The target was a glycoside hydrolase from Mycolicibacterium agri.

Target sequence: MQVDTILAARAVSAAFPEILDIGGVRSDPLKWHPHGLAIDVMIPNARSEEGKALGDSVLAYVLANAERFGVVHAIWRQTIYRPDGSKRVMKSRGSDTANHYDHVHVATKGGGYPSEGQTFLR

Starting nanobody sequence: QVQLVESGGGLVQSGDSLRLSCTASGRISSFDNMGWYRQAPGKRRELVADINSNGKLKYADSVKGRFTISRDNTKDTVYLQMNSLKPEDTAVYYCNADNLDDERSYWGKGTQVTVSS

Predicted complex (target, then binder):
């Protein structure tokens, strides 16, 4: 993962102990995950009221820290959010996972790849 | 099918300017973002500049103040003005566009920029 994406992942993990799984680099027709520009913050029991509230809190956190993490957008519950406060409802892709109902997707500008031994001070 | 075609690369001297163009075969207003990535020899592809559908600009720290991204919706074209070029700017430059609803990133074939000292 690129440096901004690593910072976002570590910060979310520290701030939300309920989060047990954060996905990173994977194959995708979109550039974000393959190029180390995105994470998937998996939300436990995401369809429950508790899960929805947790996902909403994760979303708010990453948007509030968007400059620090280099966030360009986040996707939660079929809605894309941008740091400028704008949002739009996305076209349905036919499943909960494809529509981001089970995770919060966070995309960053990347900031380049860490060198060996690089320390992240955030 | 969306196609992105870059032009304007070349060999230049340190301190020179170049202007890259990227023309889309479809409407650029339909993309959530468009921009430029670069890949230097032995490195992975990294952001140079991006413009989103709301007009918000993003730049890599290494190019801020030297490079300017712009777009012309009437020509379905995105530009990268590169000033004060340095040898470390040497790379293949790729045009990129995303359609998040279609879950698709589009890439041009790339254009070589070489900056000699």
């Amino acid at each position: 993962m690129q440096v901004d994406t690593i910072l976002a992942a570590r910060a979310v993990s520290a701030a939300f102990p309920e989060i047990l799984d954060i996905g990173g680099v994977r194959s995708d027709p979109l550039k974000w995950h393959p190029h180390g520009l995105a994470i998937d913050v998996m939300i436990p029991n995401a369809r429950s009221e508790e899960g929805k509230a947790l996902g909403d809190s994760v979303l708010a956190y990453v948007l509030a820290n968007a400059e620090r993490f280099g966030v360009v957008h986040a996707i939660w519950r079929q809605t894309i959010y941008r740091p400028d406060g704008s949002k739009r409802v996305m076209k349905s892709r036919g499943s909960d996972t494809a529509n981001h109902y089970d995770h919060v997707h966070v995309a960053t500008k990347g900031g380049g790849y860490p060198s060996e031994g690089q320390t992240f001070l955030r | 099918q969306v196609q992105l075609v870059e032009s304007g690369g070349g060999l230049v001297q340190s301190g020179d300017s170049l202007r890259l163009s990227c023309t889309a075969s479809g409407r650029i207003s339909s993309f959530d973002n468009m921009g430029w990535y670069r890949q230097a020899p032995g490195k992975r592809r990294e952001l140079v500049a991006d413009i989103n559908s709301n007009g918000k600009l993003k730049y890599a720290d290494s190019v801020k103040g030297r490079f300017t991204i712009s777009r012309d919706n009437t020509k379905d074209t995105v530009y990268l003005q590169m000033n004060s070029l340095k040898p470390e700017d040497t790379a293949v430059y790729y045009c990129n566009a995303d359609n998040l609803d279609d879950e698709r990133s589009y890439w041009g074939k790339g254009t070589q920029v070489t900056v000699s000292s």

All structures and binding outcomes described here were computed, and none was measured.

## Mutant 1: D98W

Binder Asp98, in CDR3, formed a salt bridge with target Lys31, hydrogen-bonded to Trp32 and lay against Leu30 and Trp32. In predicted binding, the D98W mutant fell far short of the starting design. It could not be placed reliably on the target, possibly because tryptophan removed the charge pairing and crowded a site suited to a small acid.

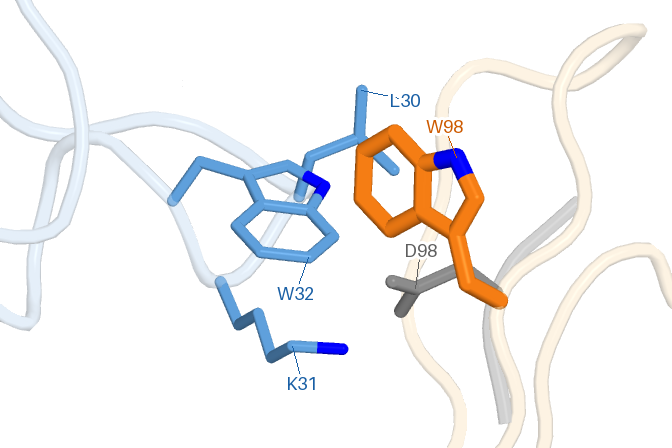
D98W overlaid on the earlier pose, with the old side chain gray, the new one orange, and target Leu30, Lys31 and Trp32 blue. Here and below, any dashes link polar atoms that lie close in one sampled model; some don't hold up in repeat predictions, and the text doesn't count them.

## Mutant 2: E103R

Binder Glu103, in CDR3, rested against target Arg93 in a salt bridge. For the E103R mutant, predicted binding improved, making it the running best. Arg103 paired with target Asp28 and contacted Pro29, Leu30 and Arg93. In this background, those gains may have outweighed the nearby positive charges of target Arg26 and Arg93 and a lost bridge between binder Asp102 and target Lys91.

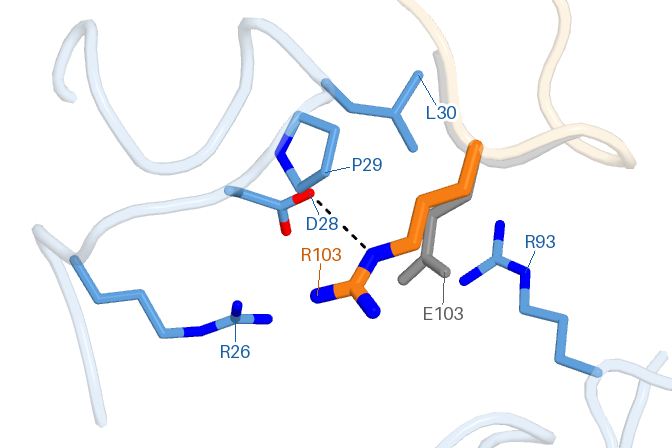
E103R with target Arg26, Asp28, Pro29, Leu30 and Arg93.

## Mutant 3: D32Y

Binder Asp32, in CDR1, made a salt bridge to target Arg88 and a backbone hydrogen bond to Arg82. D32Y was predicted to leave the binder far less able to bind. No dependable complex emerged, suggesting that a bulky, neutral ring could not replace a carboxylate beside these arginines.

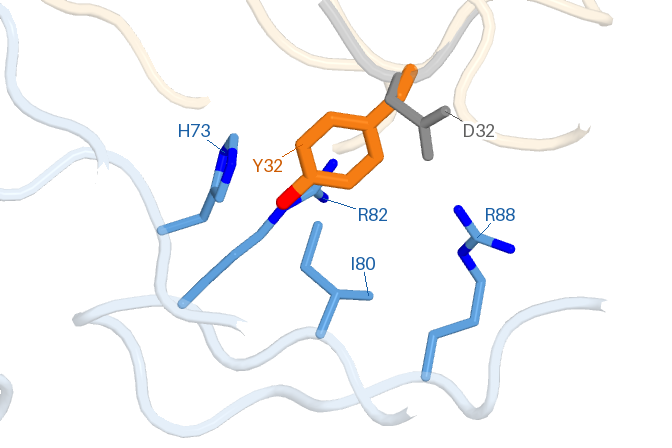
D32Y overlaid on the earlier pose, with target His73, Ile80, Arg82 and Arg88.

## Mutant 4: S105G

Binder Ser105, in CDR3, hydrogen-bonded to the backbone of target Pro29 and Lys31 and lay against Leu30 and Lys31. The S105G mutant outperformed the running best in modelled binding and was carried forward. Gly105 only grazed target Pro29 and Leu30, and binder Asp98 lost its packing against target Trp32. However, binder Asp32 gained a salt bridge to target Arg82, while binder Asn33 and Leu100 gained contact with target Trp32 and His73, respectively. Glycine's small size and flexibility may have let the binder settle better elsewhere.

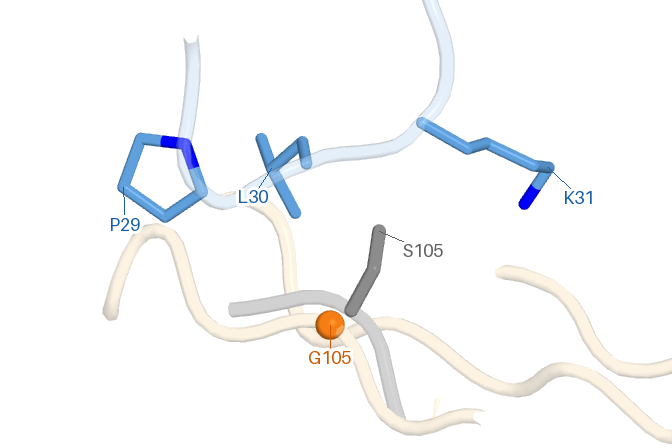
S105G with target Pro29, Leu30 and Lys31.

## Mutant 5: D101L

Binder Asp101, in CDR3, paired with target Arg88, touched Met90 and Lys91, and hydrogen-bonded to the Lys91 backbone. For the D101L mutant, computed binding deteriorated. Leu101 contacted target Ile80, Arg88 and Met90 and made a backbone hydrogen bond to Arg93, while binder Leu100 lost its own. The added nonpolar contact apparently did not repay the loss of the acid's interactions.

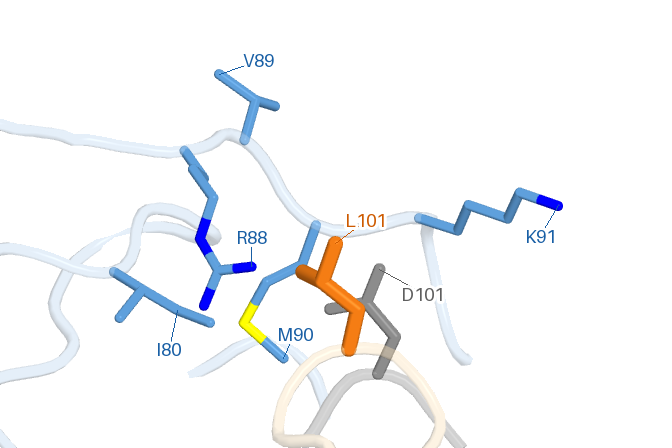
D101L with target Ile80, Arg88, Val89, Met90 and Lys91.

## Mutant 6: N96F

Binder Asn96, in CDR3, sat against target Lys31 and hydrogen-bonded to it. N96F was expected to leave the binder much less able to bind. The complex could not be modelled with confidence; phenylalanine lacks the amide's hydrogen bonding and may also have crowded the lysine.

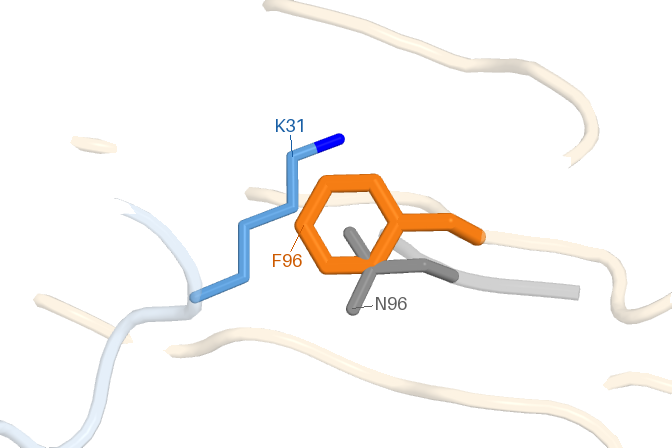
N96F with target Lys31.

## Mutant 7: N52S

Binder Asn52, in CDR2, leaned on target Arg82. The N52S mutant underperformed the running best in predicted binding. Ser52 scarcely reached the arginine, which also lost its salt bridge to binder Asp32 and its hydrogen bond to binder Ser53. Binder Asn33 parted from target Trp32 as well. The longer asparagine may have held the arginine in place for its other partners.

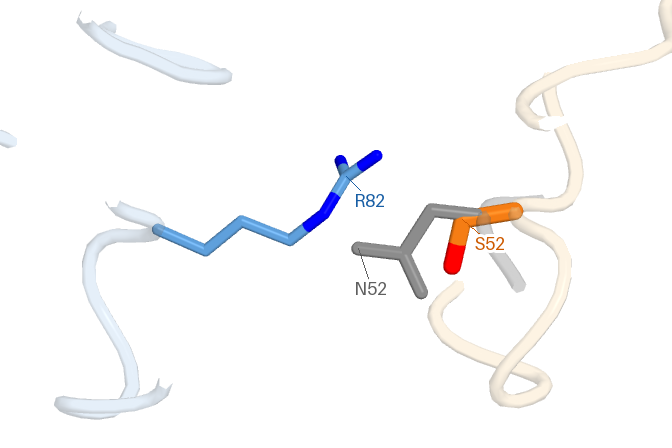
N52S with target Arg82.

## Mutant 8: K58Y

Binder Lys58, in CDR2, contacted Val72 on a target strand. For the K58Y mutant, modelled binding improved, and the change joined E103R+S105G in the running best. Tyr58 kept that contact, and binder Asn54 gained a hydrogen bond to target Asp84. An aromatic ring plausibly suited the nonpolar valine better than a flexible, charged chain.

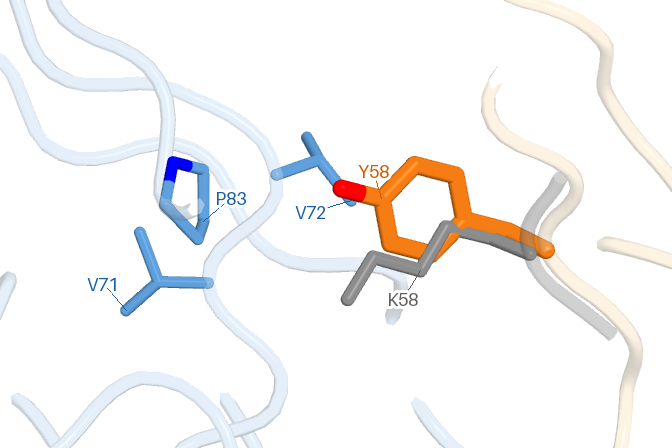
K58Y with target Val71, Val72 and Pro83.

## Mutant 9: D32K

Binder Asp32 now formed salt bridges with both target Arg82 and Arg88, besides its backbone hydrogen bond. D32K was predicted to leave the binder far less able to engage the target. No reliable placement was found, consistent with repulsion from the arginines. Together with D32Y, this suggested a need for negative charge here.

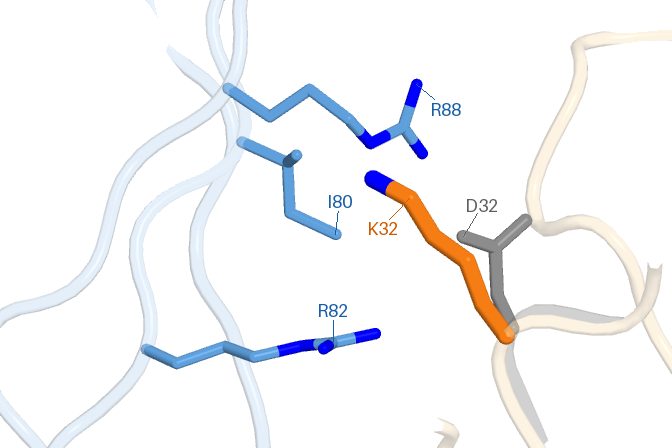
D32K overlaid on the earlier pose, with target Ile80, Arg82 and Arg88.

## Mutant 10: D98W

D98W was repeated in the updated background, where binder Asp98 still engaged target Leu30, Lys31 and Trp32. The mutant greatly underperformed the running best in computed binding. Its position on the target was again uncertain, so the intervening changes apparently had not made the aspartate's polar contacts dispensable or created room for tryptophan.

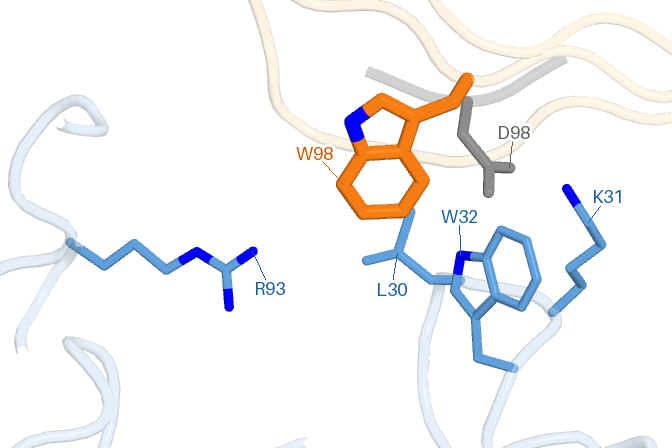
D98W overlaid on the earlier pose, with target Leu30, Lys31, Trp32 and Arg93.

## Mutant 11: L100R

Binder Leu100, in CDR3, nestled against target Leu30 and His73, and its backbone hydrogen-bonded to Arg93. For the L100R mutant, predicted binding deteriorated sharply. No trustworthy complex was obtained. A long, positive side chain was probably ill suited to a partly nonpolar patch bordered by target arginines.

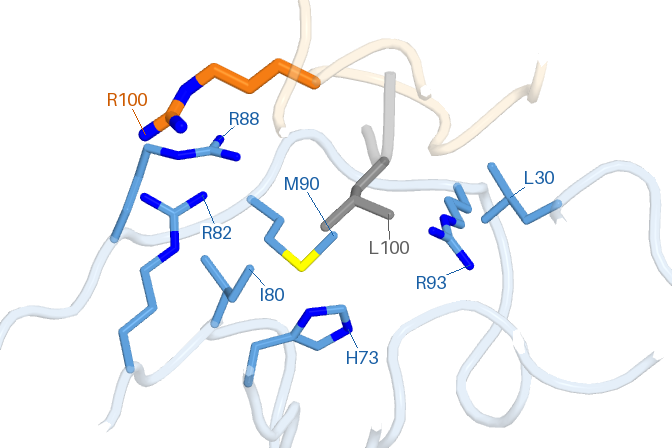
L100R overlaid on the earlier pose, with target Leu30, His73, Ile80, Arg82, Arg88, Met90 and Arg93.

## Mutant 12: G105A

Binder Gly105 lightly brushed target Pro29 and Leu30. G105A was expected to leave the binder less able to bind. Ala105 pressed against target Leu30, but binder Leu100 lost contact with that residue, as did binder Trp107 with target His35. Since glycine had also outdone serine, even a small side chain here may have hindered the surrounding fit.

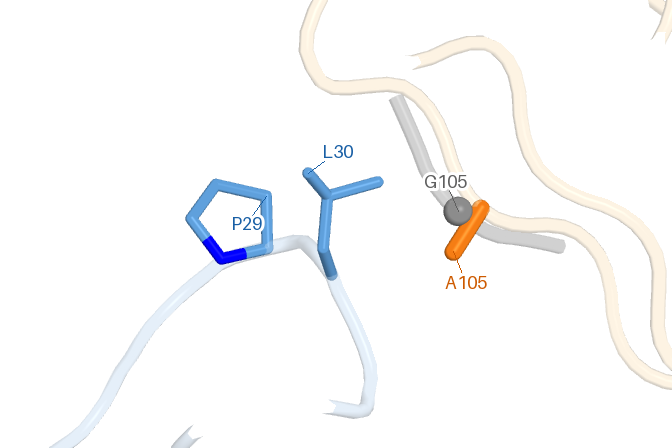
G105A with target Pro29 and Leu30.

## Mutant 13: L100I

L100I replaced the binder leucine lying against target Leu30 and His73 with its isomer. The mutant's predicted binding paralleled that of the running best, and leucine was retained. Ile100 contacted target Ile80 instead and kept the backbone hydrogen bond to Arg93, while binder Arg103 lost contact with target Leu30. Given L100R, nonpolar character seemed to matter more than exact shape.

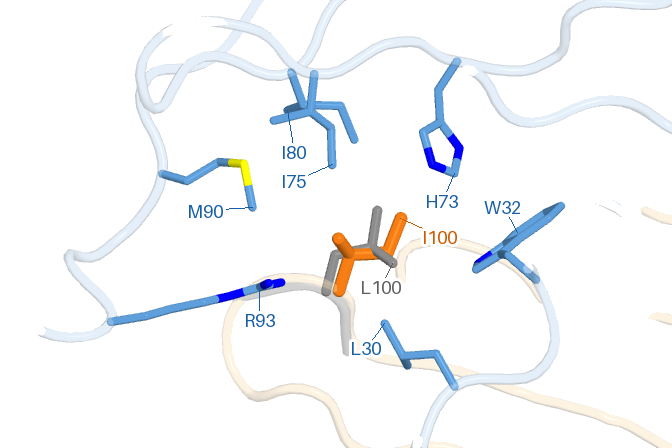
L100I with target Leu30, Trp32, His73, Ile75, Ile80, Met90 and Arg93.

## Mutant 14: R103E

Binder Arg103 paired with target Asp28 and touched Pro29, Leu30 and Arg93. For the R103E reversion, modelled binding persisted roughly unchanged, and arginine stayed. Glu103 regained the bridge to target Arg93 but lay near the like-charged Asp28, and binder Leu100 lost contact with target Leu30. Either charge thus met both attraction and repulsion, and arginine's earlier advantage may have depended on the background.

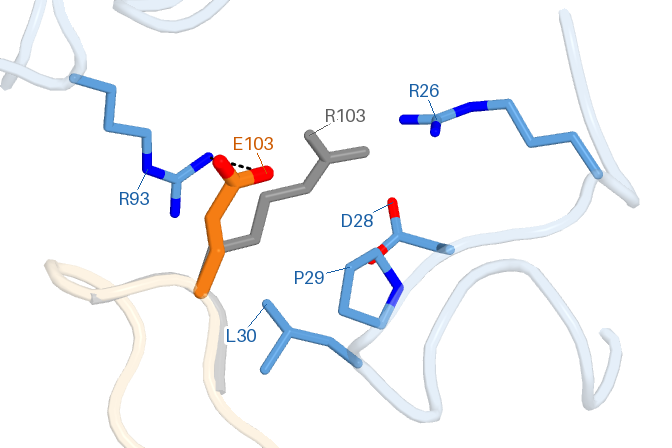
R103E with target Arg26, Asp28, Pro29, Leu30 and Arg93.

## Mutant 15: Y59M

Binder Tyr59, in CDR2, hydrogen-bonded through its backbone to target Lys109. Y59M was predicted to leave the binder about as able to bind, and it was not kept. Met59 made the same bond, so the side chain probably contributed little.

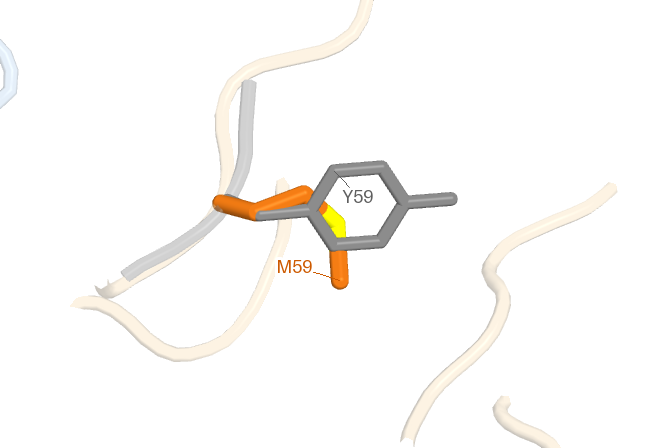
Y59M, with no target residue near enough to be drawn.

## Mutant 16: N33K

Binder Asn33, in CDR1, rested on target Trp32. In computed binding, the N33K mutant trailed the running best by a wide margin. Lys33 touched target Trp32 and His73, but hydrogen bonds from binder Asp32 to target Arg82 and from binder Asn54 to target Ser86 disappeared, as did binder Asp101's contact with target Met90. Lysine's length and charge may have unsettled all three binder loops against this basic surface.

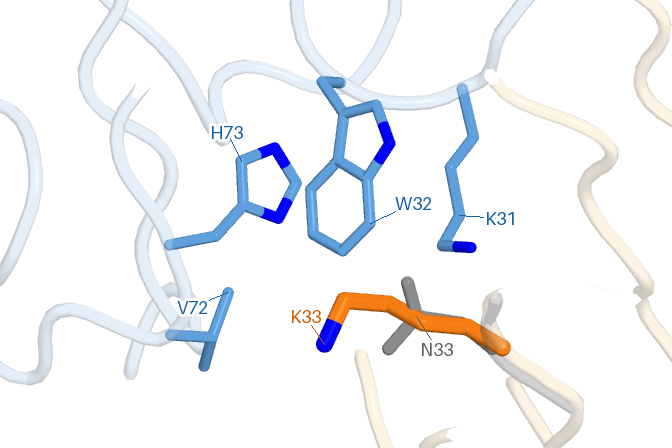
N33K with target Lys31, Trp32, Val72 and His73.

## Final design

The best design overall was K58Y+E103R+S105G. It was predicted to bind far better than the starting nanobody, and its interface was modelled with confidence.

Final sequence: QVQLVESGGGLVQSGDSLRLSCTASGRISSFDNMGWYRQAPGKRRELVADINSNGKLYYADSVKGRFTISRDNTKDTVYLQMNSLKPEDTAVYYCNADNLDDRRGYWGKGTQVTVSS

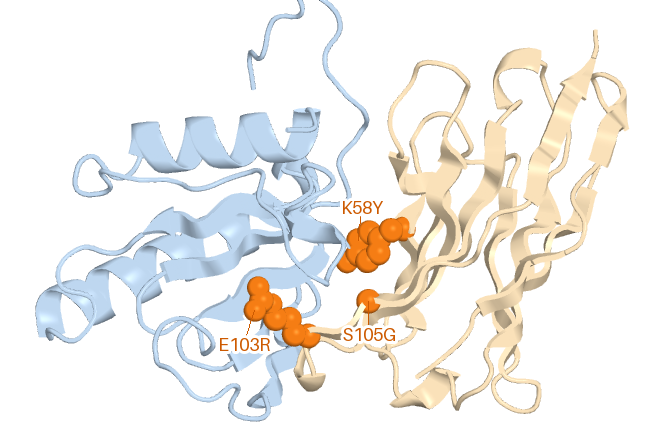
The final complex, with the target pale blue, the binder pale orange and the side chains that differ from the start as orange spheres.

## Preferences of the target

The predictions favored binder acids facing the target's basic residues: Asp32 against target Arg82 and Arg88, Asp98 against target Lys31, and Asp101 against target Arg88. They also favored keeping the compact amides of binder Asn33, Asn52 and Asn96 beside target Trp32, Arg82 and Lys31, respectively.

Elsewhere on the binder, they favored leucine or isoleucine at position 100, tyrosine over lysine at 58, and glycine over serine or alanine at 105. Position 103 accepted either charge in the final background, and position 59 tolerated methionine.

The changes most strongly disfavored in the predictions were large aromatic rings at binder positions 32, 96 and 98, and positive charges at 32, 33 and 100.